# Designing a minibinder for a trypanosome peptidase inhibitor

How can a small helical protein grip a surface made largely of loops and short helices? This site, on the inhibitor of cysteine peptidase from Trypanozoon, mixes greasy side chains with threonine hydroxyls and exposed backbone. A binder must cover the nonpolar patches without stranding polar groups that would otherwise bond to water.

Target sequence: MSHNLFTEEDNNKTIRMVIGETFTIELKSNPTTGYTWLRSGLAGTELSDCTFAIQSKFNNRAPHDNHKNHRRLLVGAGGTMVLEVKALKPGKHTLSLAYGRPWVGFNAAAKRYNIHVEATA

Starting binder, 65 residues: DNPPPGMRFSEHITRIAIRWLRRQVRKKKKEEIPELLRTARTVLRGTSNRRQKRELREIRKRILQ

Predicted starting complex, target first:
């Protein structure tokens, strides 16, 4: 059984998976500030492309951590963006995300996150 | 500093922008008005959902009041 839940602690890690398997990324997010996670280098705000199918949702709880202490966050304090990711192509690919306000661009992104995926058929 | 020309915003991202703009309009500082108008225009241009376009046009009206 491979580990399939990743957080900010796993930034820049390489994972190995089979095409069609799903992994989950949980990232801190406070959209009331106008900030959100988006794919770096794409022209739109879509998370999916021909390499990765991604579904996302927002949870008003903190990401999982080593201590498994999950508390409901206060109103306005943000929560967690949950990304369910499926690799669609074999080979080595990088999923790159940036945290910023979409309408001002990502040159000044506050945070970046990368997962390197080695996918087999 | 500016998003790529022609950038499209999903309904989710537009909702984030609308909520943020509404907060800024409630705080409305005179020196921030040009930035708020630019933001509303940028998001409106990239939004396809008709309900959200109406919300953004209403926000723009409130910025100008």
């Amino acid at each position: 059984m491979s580990h399939n839940l990743f957080t900010e602690e796993d930034n820049n890690k390489t994972i190995r998976m089979v095409i069609g398997e799903t992994f989950t990324i949980e990232l801190k997010s406070n959209p009331t500030t106008g900030y959100t996670w988006l794919r770096s280098g794409l022209a739109g705000t879509e998370l999916s492309d021909c390499t990765f199918a991604i579904q996302s949702k927002f949870n008003n709880r903190a990401p999982h951590d080593n201590h498994k202490n999950h508390r409901r966050l206060l109103v306005g304090a943000g929560g967690t963006m949950v990304l369910e990711v499926k690799a669609l192509k074999p080979g080595k690919h990088t999923l790159s995300l940036a945290y910023g306000r979409p309408w001002v661009g990502f040159n000044a992104a506050a945070k970046r996150y990368n997962i390197h995926v080695e996918a087999t058929a | 500093d500016n998003p790529p020309p022609g950038m499209r915003f999903s309904e989710h991202i537009t909702r984030i922008a609308i909520r943020w703009l509404r907060r800024q309009v409630r705080k409305k500082k005179k020196e921030e008005i040009p930035e708020l108008l630019r933001t509303a225009r940028t998001v409106l241009r990239g939004t396809s959902n008709r309900r959200q376009k109406r919300e953004l046009r209403e926000i723009r009206k409130r910025i100008l009041q």

All structures and changes in binding here come from computer prediction, and none is a laboratory measurement. Each candidate mutates the incumbent, the best binder so far, and is compared with it.

## 1. R23E

Q: Binder R23, in the first helix, rests against target T32. What does reversing its charge do?

A: Predicted affinity falls steeply, and no reliable bound structure emerges. The negative charge may be unwelcome here, though the original contact does not explain why. The starting design remains the incumbent.

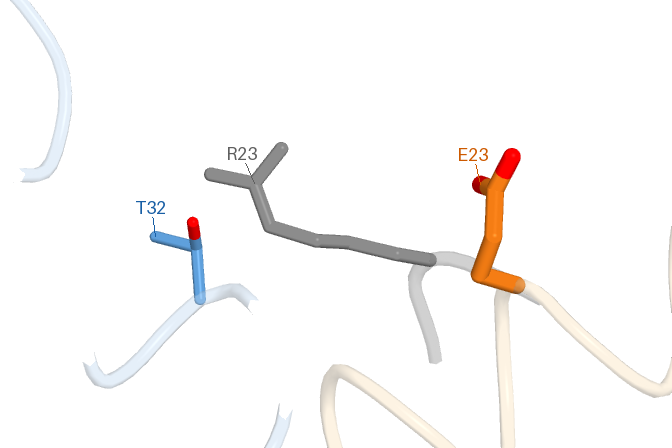
R23E beside target T32, with the old side chain gray, the new one orange and target residues blue. Dashes in these pictures mark polar contacts in a single prediction; the text goes by what most predictions agree on, which may be fewer bonds.

## 2. R8K+F9H

Q: In the binder's opening loop, R8 hydrogen-bonds to target T45, while F9 lies against target T45, P102 and W103. Can lysine and histidine stand in?

A: Predicted binding is much weaker, and the binder cannot be placed with confidence. Histidine's more polar ring may suit the proline and tryptophan poorly, but either mutation could be responsible. Both are dropped.

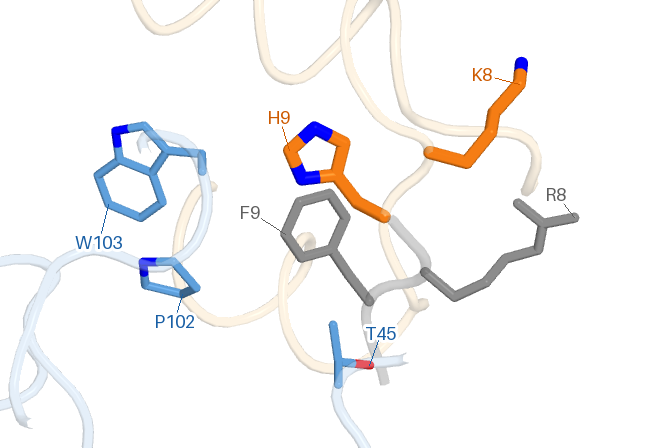
R8K+F9H with target T45, P102 and W103.

## 3. I13V+A17V

Q: In the first helix, binder I13 contacts target T36, L38, T45 and P102, and binder A17 meets target W103. What if both become valine?

A: This candidate is expected to be a weaker binder and is set aside. V13 keeps only target T45 and P102, and binder S10 gains a hydrogen bond to T45. V17 still meets target W103, but binder V43 no longer does. Crowding around the tryptophan is one possible cause, though neither mutation is tested alone.

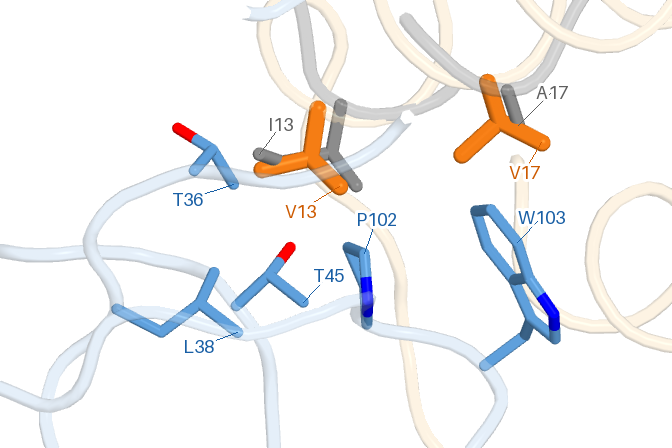
I13V+A17V with target T36, L38, T45, P102 and W103.

## 4. D1Q+I13T

Q: Binder D1 grazes target V104, G105 and N107, and binder I13 sits against target T36, L38, T45 and P102. How do glutamine and threonine fare?

A: Predicted affinity rises, making this the incumbent. Q1 settles against target V104, while binder P3 loses V104 and binder M7 loses target G44. T13 gives up target T36 and L38 but keeps T45 and P102, adding a hydrogen bond to T45. Threonine resembles valine in shape, so its hydroxyl plausibly helps, although the pair shares the credit.

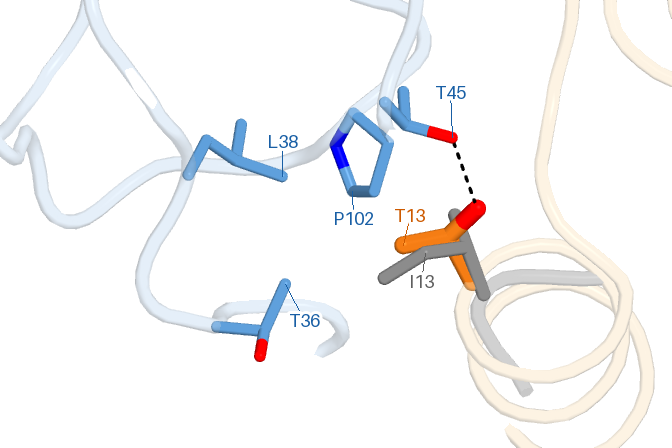
I13T with target T36, L38, T45 and P102.

## 5. T13E

Q: Binder T13 hydrogen-bonds to target T45 and nestles against it and P102. Will glutamate serve as well?

A: The mutation is predicted to be deleterious, so T13 stays. E13 touches target L38 and P102 but loses T45, and binder S10 loses a backbone hydrogen bond to that threonine. A long, charged side chain probably fits this partly greasy spot less well than a compact hydroxyl-bearing one.

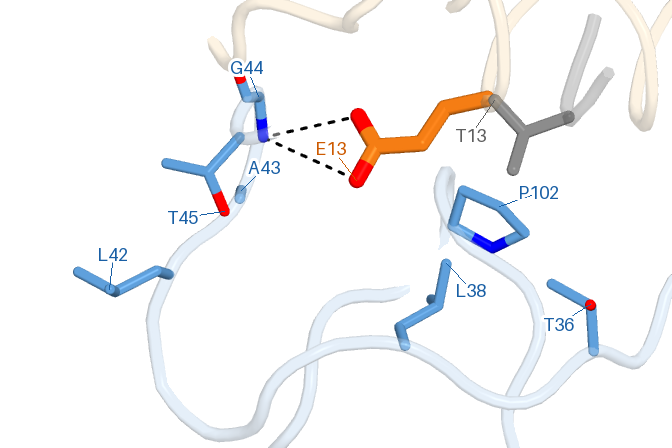
T13E among target residues including L38, T45 and P102.

## 6. M7F

Q: Binder M7, in the opening loop, leans on target T45. What happens with an aromatic ring there?

A: The candidate is predicted to bind more tightly and becomes the incumbent. F7 spreads across target A43, G44, T45 and F106, although binder F9 loses touch with T45. The rigid ring likely covers these small residues better than flexible methionine, while also reaching an aromatic partner.

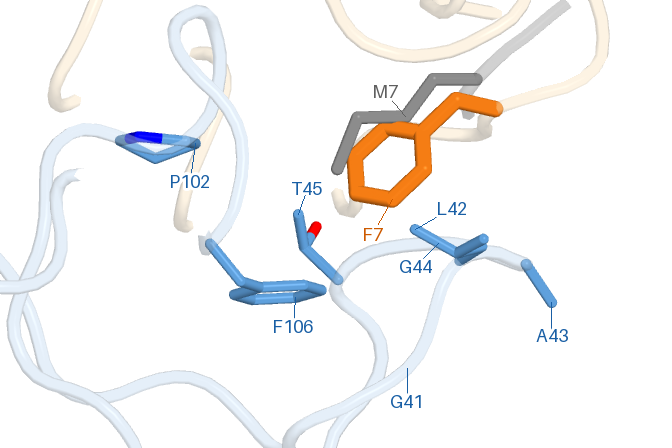
M7F among target residues including A43, G44, T45 and F106.

## 7. G6I+F7M

Q: Binder G6 brushes target A43, and binder F7 covers target A43, G44, T45 and F106. What follows from isoleucine and methionine here?

A: Predicted affinity drops sharply, and the incumbent stands. The binder shifts: I6 finds no lasting partner, and M7 moves to target W103. Binder P3 loses W103, and binder R8 loses its backbone bonds to target A43 and T45. Beyond the cost of removing the ring, branched isoleucine may forbid a loop shape that glycine allows.

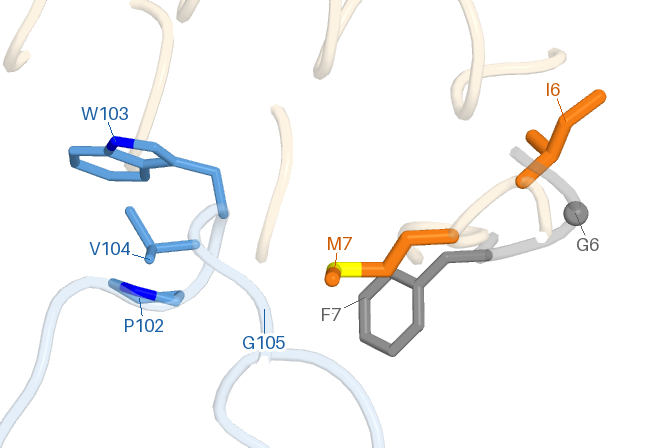
G6I+F7M near target P102, W103, V104 and G105, with the old binder overlaid on the new pose.

## 8. I16F

Q: Binder I16, in the first helix, fits against target P31, G34 and T36. How does a larger hydrophobe do?

A: Predicted binding is weaker, so I16 is kept. F16 adds target Y35, P102 and W103, and binder W20 gains a hydrogen bond to the backbone of target T32. However, W20 loses target R101, and binder R8 loses its backbone bonds to target A43 and T45. The ring seems to win local contact by unseating other parts of the interface.

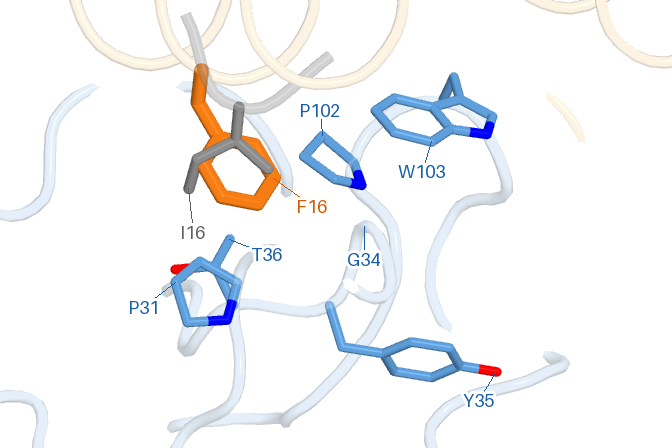
I16F with target P31, G34, Y35, T36, P102 and W103.

## 9. P3D+R23M

Q: Binder P3 lies on target W103 and V104, while binder R23 touches target T32 and hydrogen-bonds to its backbone. What do aspartate and methionine bring?

A: This is expected to be a far weaker binder, and it is discarded. D3 has no stable contact, M23 touches target T32 without the hydrogen bond, and binder S10 leaves target E46. Putting a charge on a nonpolar patch is the likelier problem, though the pairing prevents certainty.

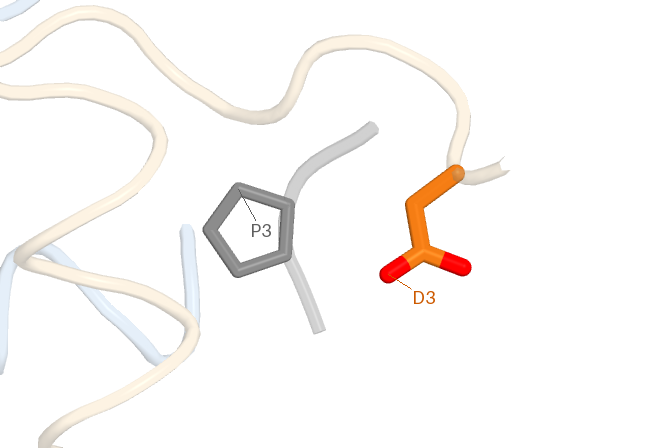
P3D, with the old binder overlaid on the new pose and no target residue near enough to draw.

## 10. R23K

Q: Can lysine replace binder R23, which contacts target T32 and bonds to its backbone?

A: The mutation is predicted to be neutral, leaving the incumbent in place. K23 retains the hydrogen bond but not the packing, so arginine's particular shape appears unnecessary.

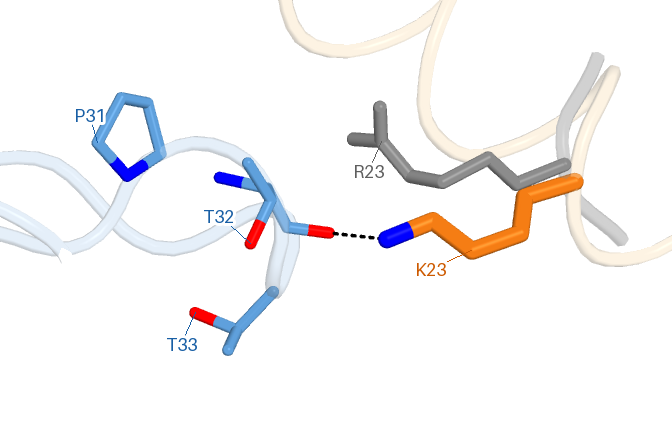
R23K with target P31, T32 and T33.

## 11. Q1M

Q: In the incumbent, binder Q1 only skims target V104, G105 and N107. What does a greasier terminal residue do?

A: Predicted affinity is essentially unchanged, and Q1 stays. M1 merely brushes target W103 and V104, probably burying too little surface to matter.

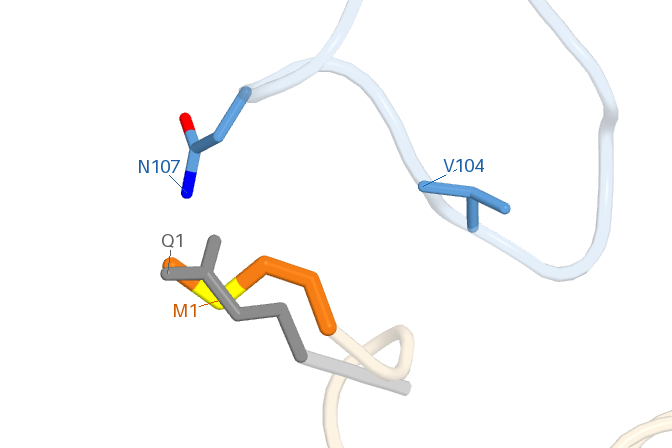
Q1M with target V104 and N107.

## 12. R23S

Q: Binder R23 reaches target T32 and its backbone. What if it shrinks to serine?

A: Predicted binding is about the same, and the incumbent is retained. S23 makes no persistent contact, suggesting that the bond to T32 contributes little. The result with glutamate therefore more likely reflects its charge than a lost contact.

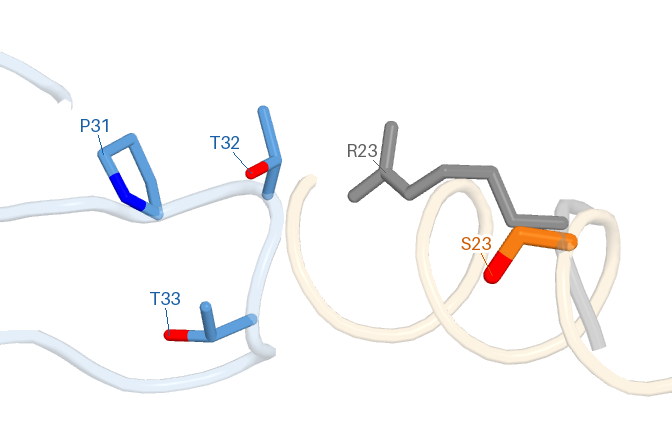
R23S with target P31, T32 and T33.

## 13. P4A+R8I

Q: Binder P4 has no regular target partner, while binder R8 pairs its backbone with those of target A43 and T45. How do alanine and isoleucine perform?

A: The candidate is predicted to bind much more weakly and is not kept. Neither new residue holds a contact. Binder F7 also loses target T45 and F106, and binder F9 loses target P102. Isoleucine could form the same backbone bonds in principle, so one or both mutations probably change how the loop sits.

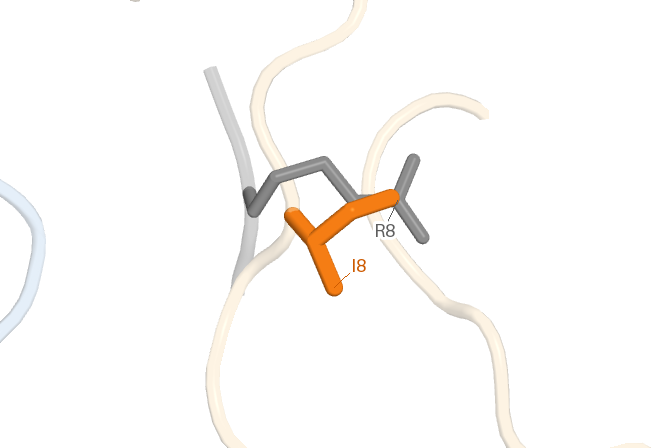
R8I, with the old binder overlaid on the new pose and no target residue within drawing range.

## 14. F7Q

Q: Binder F7 rests on target A43, G44, T45 and F106. Can a polar amide take its place?

A: Predicted affinity falls a long way, so F7 remains. Q7 hydrogen-bonds to the backbone of target A43 but loses the ring's packing. Binder P3 loses target W103, binder R8 its bond to A43, and binder S10 its contact with target E46. The ring apparently helps seat the whole loop.

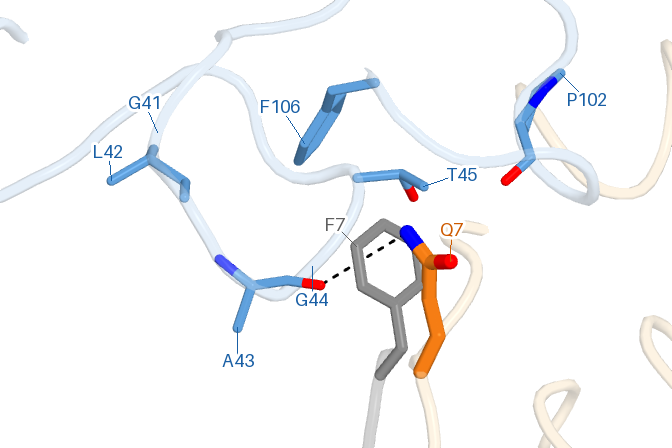
F7Q among target residues including A43, G44, T45 and F106.

## 15. P4S+R23L

Q: Binder P4 makes no consistent contact, and binder R23 bonds to target T32. What comes of serine and leucine?

A: The pair is predicted to be neutral, and the incumbent holds. S4 stays clear of the target, while L23 just grazes target T32. This tolerance points, indirectly, to P3D in candidate 9 and R8I in candidate 13 as the costly mutations.

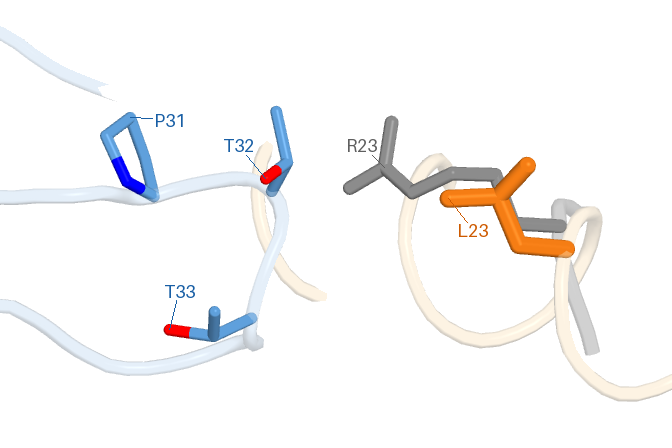
R23L with target P31, T32 and T33.

## 16. Q1E

Q: Binder Q1 lightly touches target V104, G105 and N107. What does a negative charge do there?

A: Predicted affinity hardly moves, so Q1 is retained. E1 makes the same glancing contacts. Since charge seems unimportant here, I13T becomes the more plausible source of candidate 4's predicted gain.

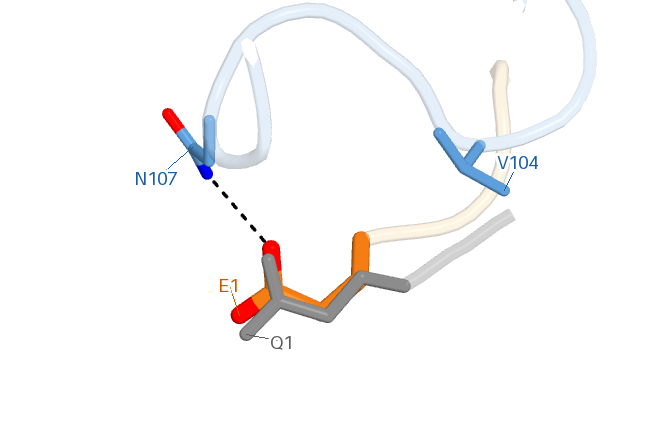
Q1E with target V104 and N107.

## 17. P3V+I16N

Q: Binder P3 contacts target W103 and V104, and binder I16 contacts target P31, G34 and T36. How do valine and asparagine compare?

A: Predicted binding is far weaker, with no dependable bound structure, and both mutations are dropped. Valine may loosen the loop, and asparagine may be too polar for isoleucine's place, but their effects cannot be separated.

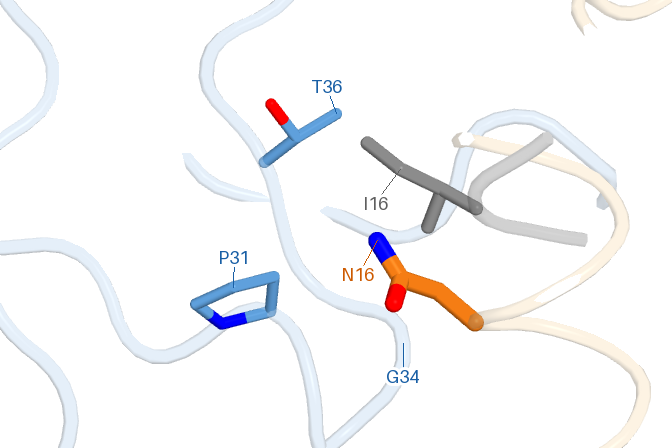
I16N with target P31, G34 and T36.

## The final design

The best design is candidate 6, carrying D1Q+M7F+I13T. It is expected to be a much stronger binder than the starting design, and its interface is modelled with confidence.

Final sequence: QNPPPGFRFSEHTTRIAIRWLRRQVRKKKKEEIPELLRTARTVLRGTSNRRQKRELREIRKRILQ

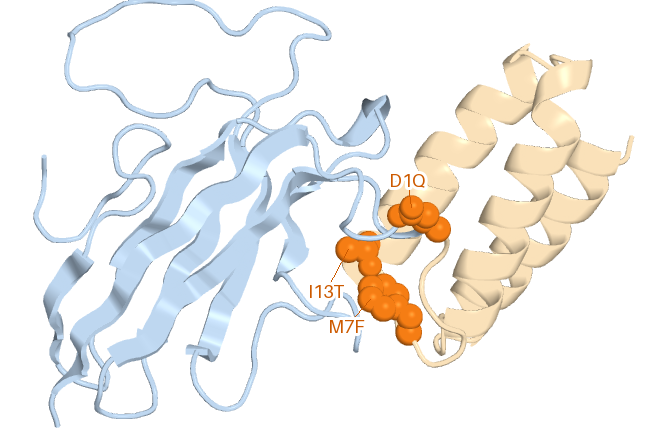
The final complex, with the target pale blue, the binder pale orange and the side chains of D1Q, M7F and I13T as orange spheres.

## What this target wants

The predictions favor a binder that grips around target W103 and T45. Binder P3, F9, A17 and W20 surround W103, together with T39, T42 and V43 from the second helix. W20 also bonds to the backbone of target T33. Most of these residues are never mutated alone, so their roles are inferred largely from structure.

Around target T45, the predictions favor an aromatic ring at binder position 7 that reaches target F106, and a small hydroxyl-bearing residue at binder position 13. The backbone of binder R8 and hydrogen bonds from binder S10 complete this grip. At binder position 16, a medium aliphatic side chain is preferred to phenylalanine.

Binder positions 1, 4 and 23 appear tolerant, apart from glutamate at 23. The predictions disfavor glutamine at 7, glutamate at 13, and every paired change that alters binder P3, G6, R8, F9 or A17. Above all, they disfavor extra contacts gained at the expense of the loop's backbone pairing with target A43 and T45.